Antibody Fv variants against bacterial ribosomal protein uS8

Target, small ribosomal subunit protein uS8: MTKAKLGTVNFPVGDFLIKIKNASMATKKEVETRPTKQSVAISEVLKKEGFLESYKIEDGILKVRLAFRSKKPVLLGLKIVSTPGLRIYFDIKGIEKKRSPSIYLINSSRGVITSKKAIKDRIGGEIIAEVW

Starting Fv: VH: QVQLVESGGGVVQPGRSLRLSCAASGFTISGEFMHWVRQTTGKGLEWVAIILSRPVKTYYADSVKGRLTISRDNSKNTLYLQMNSLRVEDTALYYCARADDDSDTIIDAFAIWGQGTMVTVSS VL: DIQMTQSPSTLSASVGDRVTITCRASQSVSNYLAWYQQKPGKAPNLLIYKASNLQSGVPSRFSGSGSGTEFTLTISSLQPDDFATYYCQQNARWSTFGQGTRVEIK

Predicted structure:
Amino acid sequence: MTKAKLGTVNFPVGDFLIKIKNASMATKKEVETRPTKQSVAISEVLKKEGFLESYKIEDGILKVRLAFRSKKPVLLGLKIVSTPGLRIYFDIKGIEKKRSPSIYLINSSRGVITSKKAIKDRIGGEIIAEVW
Amino acid sequence: QVQLVESGGGVVQPGRSLRLSCAASGFTISGEFMHWVRQTTGKGLEWVAIILSRPVKTYYADSVKGRLTISRDNSKNTLYLQMNSLRVEDTALYYCARADDDSDTIIDAFAIWGQGTMVTVSS
Amino acid sequence: DIQMTQSPSTLSASVGDRVTITCRASQSVSNYLAWYQQKPGKAPNLLIYKASNLQSGVPSRFSGSGSGTEFTLTISSLQPDDFATYYCQQNARWSTFGQGTRVEIK
């Protein structure tokens, strides 16, 4: 199951998030990927939260610029929470119990939102990733 | 059932404007990436424009940039194409279209099409 | 801009024939290719997506193959309902369509 969970399942959201994580760790400013509904939605949320400077779609390709402050990336870490082989879902009470300065990205019925917005709007969903 | 119905086509002179509409039923247009595609007998099918749902952003083929504008009215569940400074080469049957419900990319195969509305630009 | 070239432009065939239509891309589009059928006065109807996946409701006599720059649509045994024009479409970099292949009754 571990091999099938990691190596044989198409996981575009995870691939995108790993590219962002790797770019941050390498102090690389730009990432390019094929745009998907979730990658664009995640990019918008990350931009609003200050982790990305900008994103655009050019020639049908999603181009993302990471935000930097004093020559250091604003995004310090990223942990994928749900994977194709293990989906982690929370209702509102589960999300409210999180005690972390991190931001969680939630795949909800209303799109990708932050844990703060999920609590405010009282919407549960799948936890995609933790970002700090 | 899921349906798209275009309207607003007609015969106009070069340099004039026209607004096309695409009424959607059976789904909520604000939740989908919606496209315009046009077809001529000479050049066949040509993708024209897309409007994204979350966030709302628009992108265009180079042939129409600055002249055609895609938009939508969520309260009317209707997609629009505002066509300005029309040229003879804009003569085409205009379709609105979207991908299947389970598509994961913004440009994908179009499973759902309207019947088209004809725009003729001639002197 | 990725150009898509179909061959042949017109094909005459009889009911029962095996029909093959080829689509060539000017640069690699991986497997991001679709096939459509269009009858006069109707919108295009999606047959194949991602090069080889049959759209729901499409008869199994239709099949797609290829990747990169060369793609093929095959109709294993042509039926009366299959006389139509067929288009390929790439969606790797925005979207472009082939010029079409008209399949006519012999």
């Amino acid at each position: 199951m571990t091999k099938a969970k990691l190596g044989t399942v198409n996981f575009p959201v995870g691939d995108f998030l790993i590219k962002i994580k790797n770019a941050s760790m390498a102090t690389k400013k730009e990432v390019e990927t094929r745009p998907t509904k979730q990658s664009v939605a995640i990019s918008e949320v990350l931009k609003k939260e200050g982790f990305l400077e900008s994103y655009k779609i050019e020639d049908g390709i999603l181009k993302v610029r990471l935000a930097f402050r004093s020559k250091k990336p604003v995004l310090l870490g990223l942990k994928i929470v749900s994977t194709p082989g293990l989906r982690i879902y929370f209702d509102i009470k589960g999300i409210e119990k999180k005690r972390s300065p991190s931001i969680y990205l939630i795949n909800s019925s209303r799109g990708v939102i932050t844990s703060k917005k999920a609590i405010k709007d009282r919407i549960g969903g799948e936890i995609i990733a933790e970002v700090w | 059932q899921v349906q798209l119905v275009e309207s607003g086509g007609g015969v106009v002179q070069p340099g004039r404007s026209l607004r096309l509409s695409c009424a959607a039923s059976g789904f909520t247009i604000s939740g989908e990436f919606m496209h315009w595609v046009r077809q001529t007998t000479g050049k066949g099918l040509e993708w024209v424009a897309i409007i994204l749902s979350r966030p709302v952003k628009t992108y265009y083929a180079d042939s129409v940039k600055g002249r055609l504008t895609i938009s939508r009215d969520n309260s009317k569940n209707t997609l629009y194409l505002q066509m300005n400074s029309l040229r003879v080469e804009d003569t085409a049957l205009y379709y609105c279209a979207r991908a299947d419900d389970d598509s994961d990319t913004i440009i994908d195969a179009f499973a759902i099409w309207g019947q088209g509305t004809m725009v003729t630009v001639s002197s | 801009d990725i150009q898509m070239t179909q061959s042949p432009s017109t094909l005459s065939a009889s009911v029962g024939d095996r029909v093959t239509i080829t689509c060539r891309a000017s640069q690699s589009v991986s497997n991001y290719l679709a096939w459509y059928q269009q009858k006069p006065g109707k919108a295009p109807n999606l047959l194949i997506y991602k090069a080889s996946n049959l759209q729901s409701g499409v008869p199994s006599r239709f099949s797609g193959s290829g990747s990169g720059t060369e793609f093929t649509l095959t109709i294993s045994s042509l039926q009366p309902d299959d006389f139509a024009t067929y288009y390929c479409q790439q969606n790797a970099r925005w979207s472009t369509f082939g010029q079409g292949t008209r399949v006519e009754i012999k």

Binder residues carry H: for the heavy chain or L: for the light chain, and residues without a prefix belong to the target. Numbering is sequential along each chain and follows no antibody scheme. Nothing here has been assayed: the structures and all effects on binding are computed.

The site comprises the R34–T36 loop, the helix running from K37 to E44, the Y55–I61 strands and turn, and the loop around R110. In the starting design, CDR-H3 lies along R34–K37, while H:E32 forms a salt bridge with K37 and H:F33 rests against it. CDR-H2 reaches E44, Y55, I57 and R110. L:Y32 and L:N91 meet R34, and L:R93 and L:W94 cover the turn at D59. Each variant is made from, and compared with, the best design so far, called the incumbent.

1. According to the structural model, combining H:R54→Y, H:T105→E and H:I106→V decreases binding to the target. In the incumbent, H:R54 in CDR-H2 hydrogen-bonds to the backbone of R110. In CDR-H3, H:T105 grazes R34–T36 and H:I106 packs against P35 and I57. The variant has no reliable modelled pose, so its contacts are unknown. Losing the arginine's hydrogen bond may matter, but no mutation can be singled out, and all are dropped.

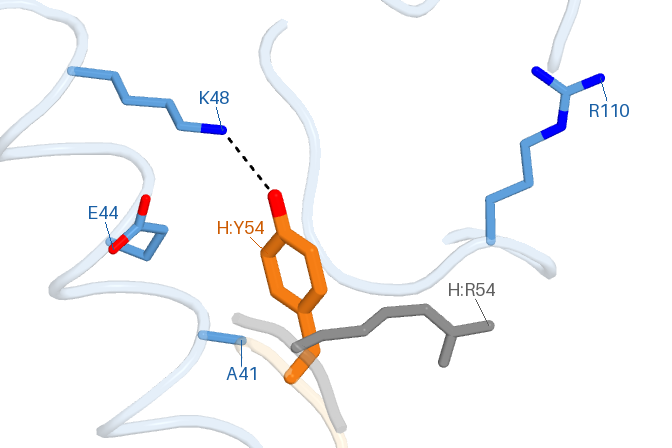
H:R54→Y near target A41, E44, K48 and R110, with the old side chain in gray, the new one in orange and target residues in blue. These views use one predicted model apiece and draw its polar contacts as dashes; the description keeps to bonds found in a majority of the models.

2. Assuming the binder acquires H:I106→Q, the complex is predicted to be much less stable. The isoleucine sits against P35 and I57, both nonpolar, and the glutamine variant cannot be placed with confidence. A likely reason is that a polar amide gives up water here without finding a hydrogen-bonding partner. H:I106 stays.

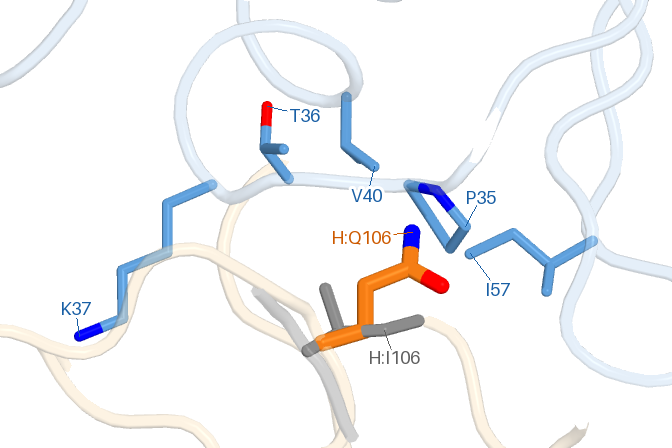
H:I106→Q, laid onto the incumbent's pose, with target P35, T36, K37, V40 and I57.

3. For predicted binding, H:T105→S is about neutral. Serine brushes R34, P35 and T36 just as threonine does, which suggests that the threonine methyl group contributes little. The incumbent is unchanged.

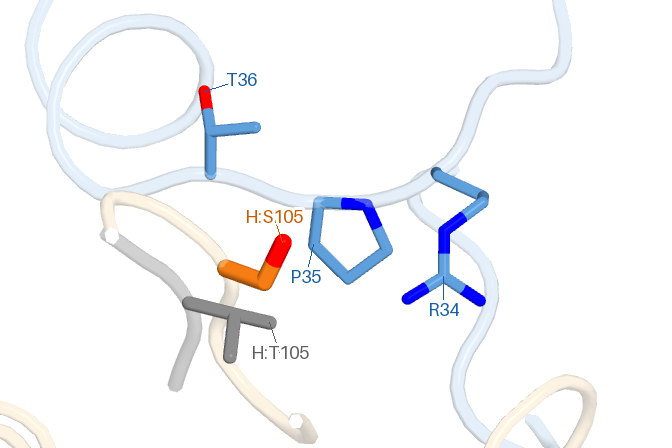
H:T105→S beside target R34, P35 and T36.

4. Note on H:K57→T: predicted binding goes down. This CDR-H2 lysine lies against the ring of Y55, and the variant yields no dependable pose. Short, branched threonine probably cannot reach across the ring as the long lysine chain does. The mutation is not kept.

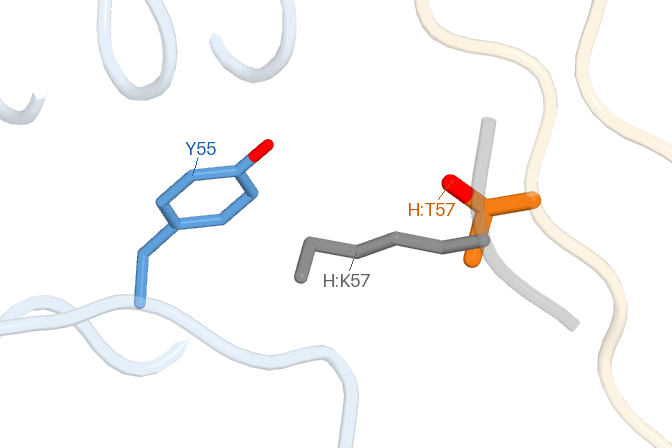
H:K57→T next to target Y55.

5. As long as H:F33→V and H:T105→E are both included, the binder is expected to fall far short of the incumbent. The pair replaces the CDR-H1 ring resting on K37 with a smaller group and adds a charge beside R34–T36. The model settles on no convincing pose, so the contacts do not explain the loss or assign it to either mutation. The variant is set aside.

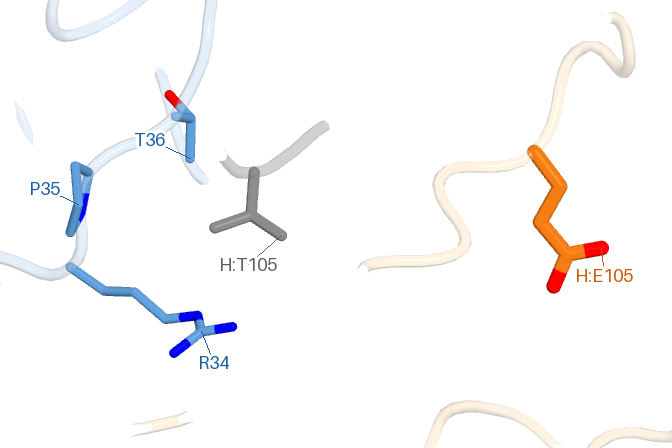
H:T105→E, laid onto the incumbent's pose, with target R34, P35 and T36.

6. The binder is changed by H:K57→M, H:T105→E and H:I106→V. What follows is a large predicted enhancement of binding. H:M57 keeps the contact with Y55, using a long, uncharged chain. Where threonine hardly touched the target, H:E105 lies against R34 and forms a salt bridge with it. H:V106 gives up I57, packs against P35 and T36, and makes a backbone-to-backbone hydrogen bond with P35, perhaps because the smaller side chain lets the loop sit closer. Variant 1 has the same CDR-H3 mutations, so their value appears to depend on what occupies H:54 and H:57. All three are carried forward in the new incumbent.

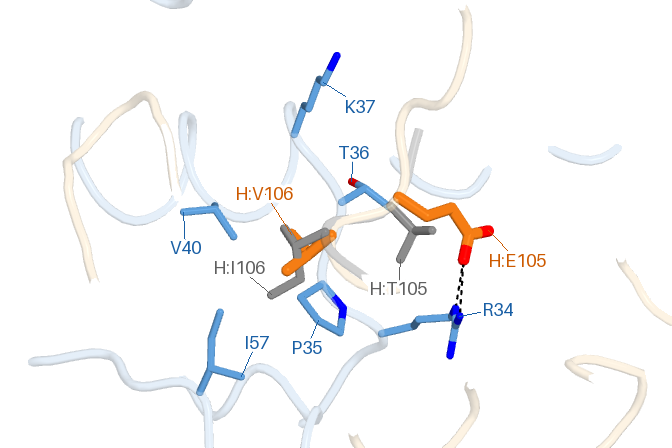
H:I106→V and H:T105→E with target R34–K37, V40 and I57.

7. According to the model, H:F33→P together with H:L52→K sharply decreases binding. H:F33 leans on K37, and H:L52 in CDR-H2 lightly touches V40 and I57. No trustworthy pose emerges for the variant. Proline could distort CDR-H1, and lysine would bring a charge to a nonpolar patch, so either could be responsible. Neither is retained.

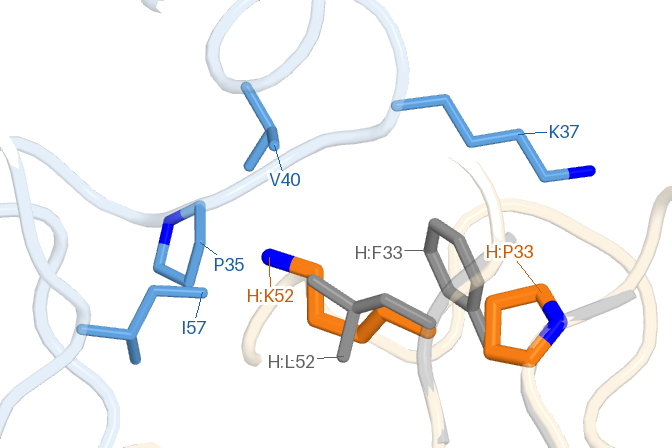
H:L52→K and H:F33→P, laid onto the incumbent's pose, with target P35, K37, V40 and I57.

8. Assuming the binder acquires L:S95→P, the complex is predicted to be more stable. Neither residue at this CDR-L3 position makes a lasting target contact. The only new contact puts framework residue L:D1 near D59, a like-charge pairing that does not explain a gain. Proline may instead stiffen the loop that presents L:R93 and L:W94. This variant becomes the incumbent.

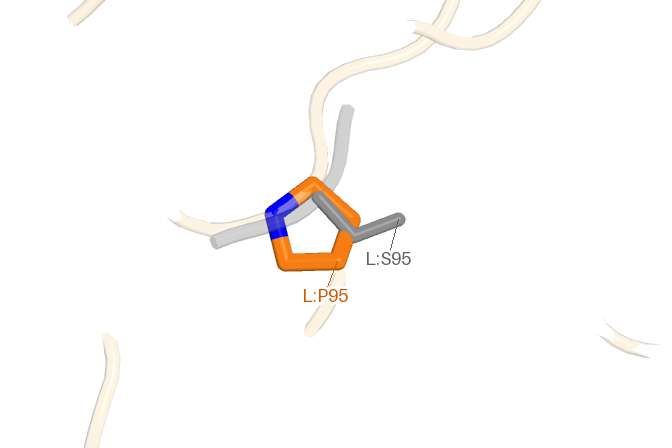
L:S95→P, with no target residue close enough to be drawn.

9. For predicted binding, the combination of H:L52→F, H:S103→W and H:D104→Y is detrimental. H:F52 packs against V40 and I57, which leucine only skims. In CDR-H3, H:W103 trades the serine's backbone hydrogen bond to K37 for contact with M1. H:Y104 keeps its own backbone bond to K37, adds packing against T2, P12 and T36, and hydrogen-bonds to N10. Meanwhile H:E105 stops packing against R34. New contacts with the target's N-terminal stretch apparently do not repay the losses along R34–K37. The incumbent stands.

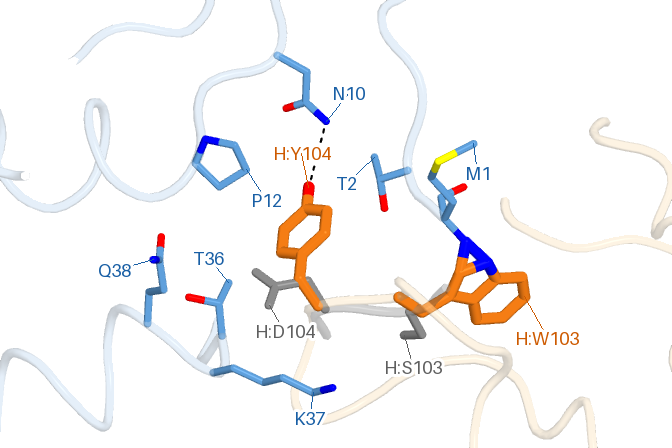
H:D104→Y and H:S103→W with target M1, T2, N10, P12 and T36–Q38.

10. Note on L:R93→G: computed binding goes down. The arginine lies across D59 and I61, whereas glycine only grazes D59 and G60, and the pose shifts. H:E32 gains a salt bridge with K37, H:F33 reaches T36 and H:L52 packs against V40. However, H:S103 and H:D104 lose their backbone hydrogen bonds to K37, and H:Y59 loses its bond to the backbone of I57. The arginine therefore seems to help seat the whole Fv, and it stays.

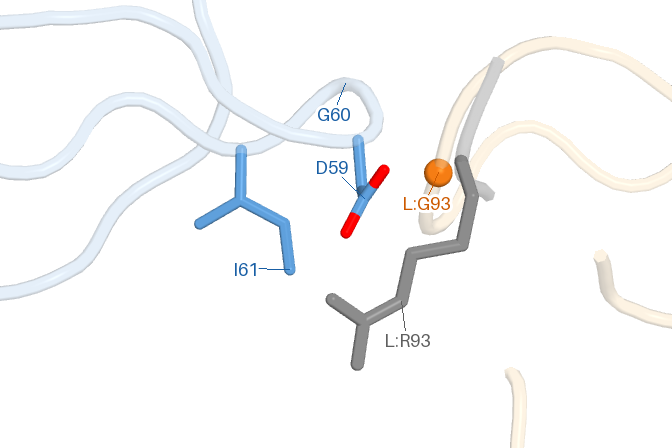
L:R93→G at target D59, G60 and I61.

11. As long as H:F33→I, H:P55→L and H:D104→N are included, the binder is predicted to underperform the incumbent by a wide margin. The original residues pack against K37, pack against E44 and bond to the K37 backbone, respectively. The variant's placement is too uncertain for new contacts to be read. Removing the proline might loosen CDR-H2, but the cause is unresolved, and none of the mutations is kept.

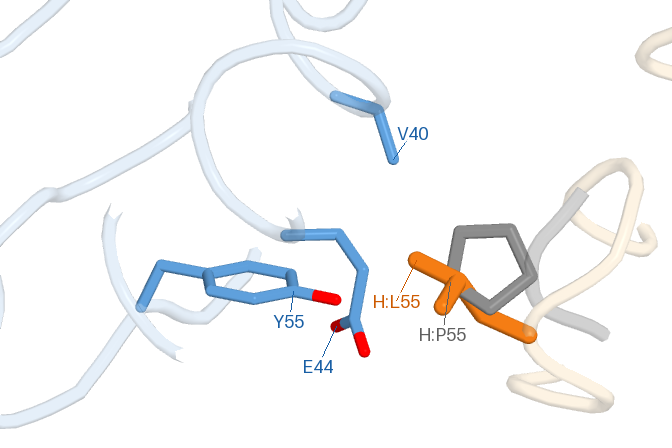
H:P55→L near target V40, E44 and Y55.

12. The binder is changed by H:F33→H, L:Y32→R and L:R93→I. What follows is a large predicted impairment of binding. H:H33 still rests on K37. L:R32 in CDR-L1 lies against R34 as the tyrosine did, but now sets one positive charge beside another. L:I93 keeps I61 and loses D59. Elsewhere, H:P55 gains V40, L:D1 moves away from D59, and H:E105 no longer packs against R34. Repulsion at R34 and the uncovered D59 are plausible causes, although the variant does not separate them. It is discarded.

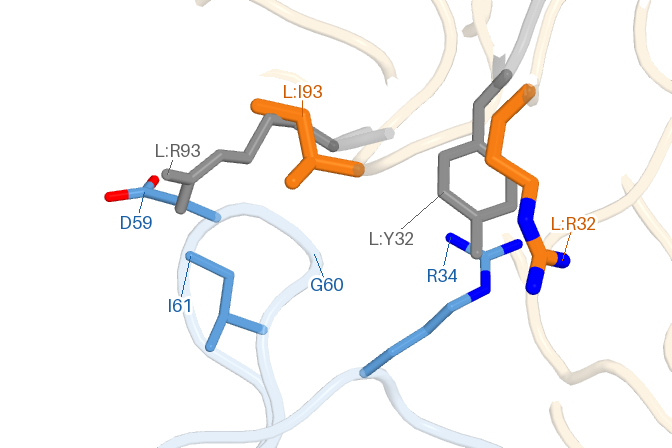
L:R93→I and L:Y32→R with target R34 and D59–I61.

13. According to the model, H:F33→V with H:I107→L increases binding. Valine still packs against K37, and the CDR-H3 leucine preserves both the backbone hydrogen bond to R34 and the contact with G60. The differences appear nearby: H:E32 regains its salt bridge with K37, H:L52 packs against V40, and L:N91 adds a hydrogen bond to R34, while H:E105 loses its packing there. The pair may let neighbouring residues settle more closely. Since H:F33→V also appears in variant 5, its effect probably depends on its surroundings. Both mutations enter the incumbent.

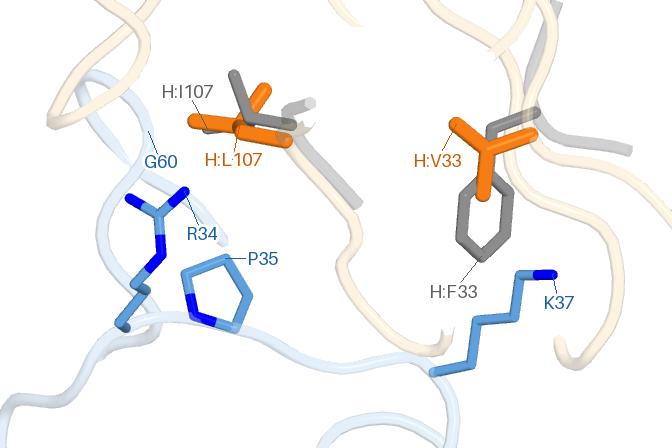
H:I107→L and H:F33→V with target R34, P35, K37 and G60.

14. Assuming the binder acquires H:R54→Y, H:M57→K and H:L107→Q, the complex is expected to be less stable. H:Y54 packs against A41, replacing the arginine's light contacts with V40, A41 and S109–G111. H:K57 still lies on Y55. H:Q107 keeps the bond to R34 and the contact with G60, and adds packing against P35 and a hydrogen bond to the G60 backbone. Against these gains, H:Y59 loses its hydrogen bond to the backbone of I57, and L:N91 loses its added bond to R34. Those losses may decide the result, though no single mutation can be blamed. The incumbent is kept.

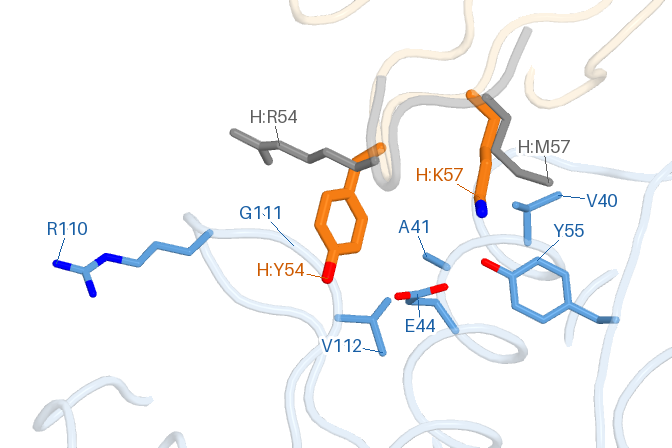
H:R54→Y and H:M57→K with target V40, A41, E44, Y55 and R110–V112.

The best design overall is variant 13, which carries H:F33→V, H:K57→M, H:T105→E, H:I106→V, H:I107→L and L:S95→P. Its interface is modelled with confidence, and its predicted binding is far better than that of the starting Fv.

Final Fv: VH: QVQLVESGGGVVQPGRSLRLSCAASGFTISGEVMHWVRQTTGKGLEWVAIILSRPVMTYYADSVKGRLTISRDNSKNTLYLQMNSLRVEDTALYYCARADDDSDEVLDAFAIWGQGTMVTVSS VL: DIQMTQSPSTLSASVGDRVTITCRASQSVSNYLAWYQQKPGKAPNLLIYKASNLQSGVPSRFSGSGSGTEFTLTISSLQPDDFATYYCQQNARWPTFGQGTRVEIK

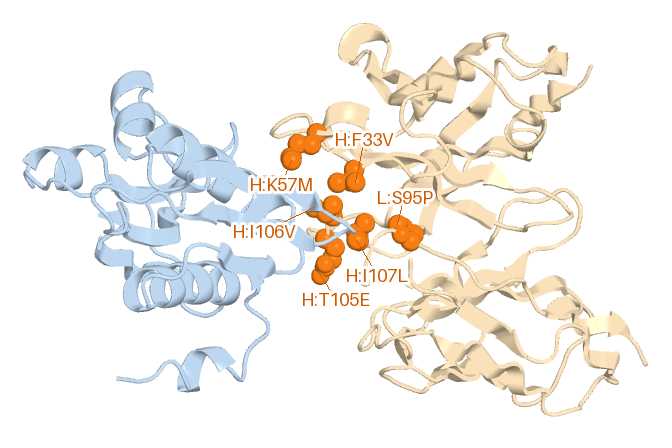
The final complex, with the target in pale blue, the binder in pale orange and side chains that differ from the start as orange spheres.

The predictions favor a binder whose CDR-H3 follows R34–K37 through backbone hydrogen bonds from H:S103, H:D104, H:V106 and H:L107. The target's basic residues are matched by acids, H:E105 at R34 and H:E32 at K37, with L:Y32 and L:N91 also holding R34. Compact nonpolar side chains suit H:33 and H:106, and a long one such as methionine suits H:57 against Y55. H:Y59 and L:W94 cover I57, while L:R93 pairs with D59, possibly steadied by proline at L:95.

The predictions disfavor glutamine at H:106, threonine at H:57 and glycine at L:93. Less certainly, because these appear only in combinations, they argue against a positive charge beside R34 or at H:52, tyrosine at H:54, and bulky aromatics at H:103 and H:104. Extra contacts are best avoided when they cost the hydrogen bonds to R34, K37 or I57.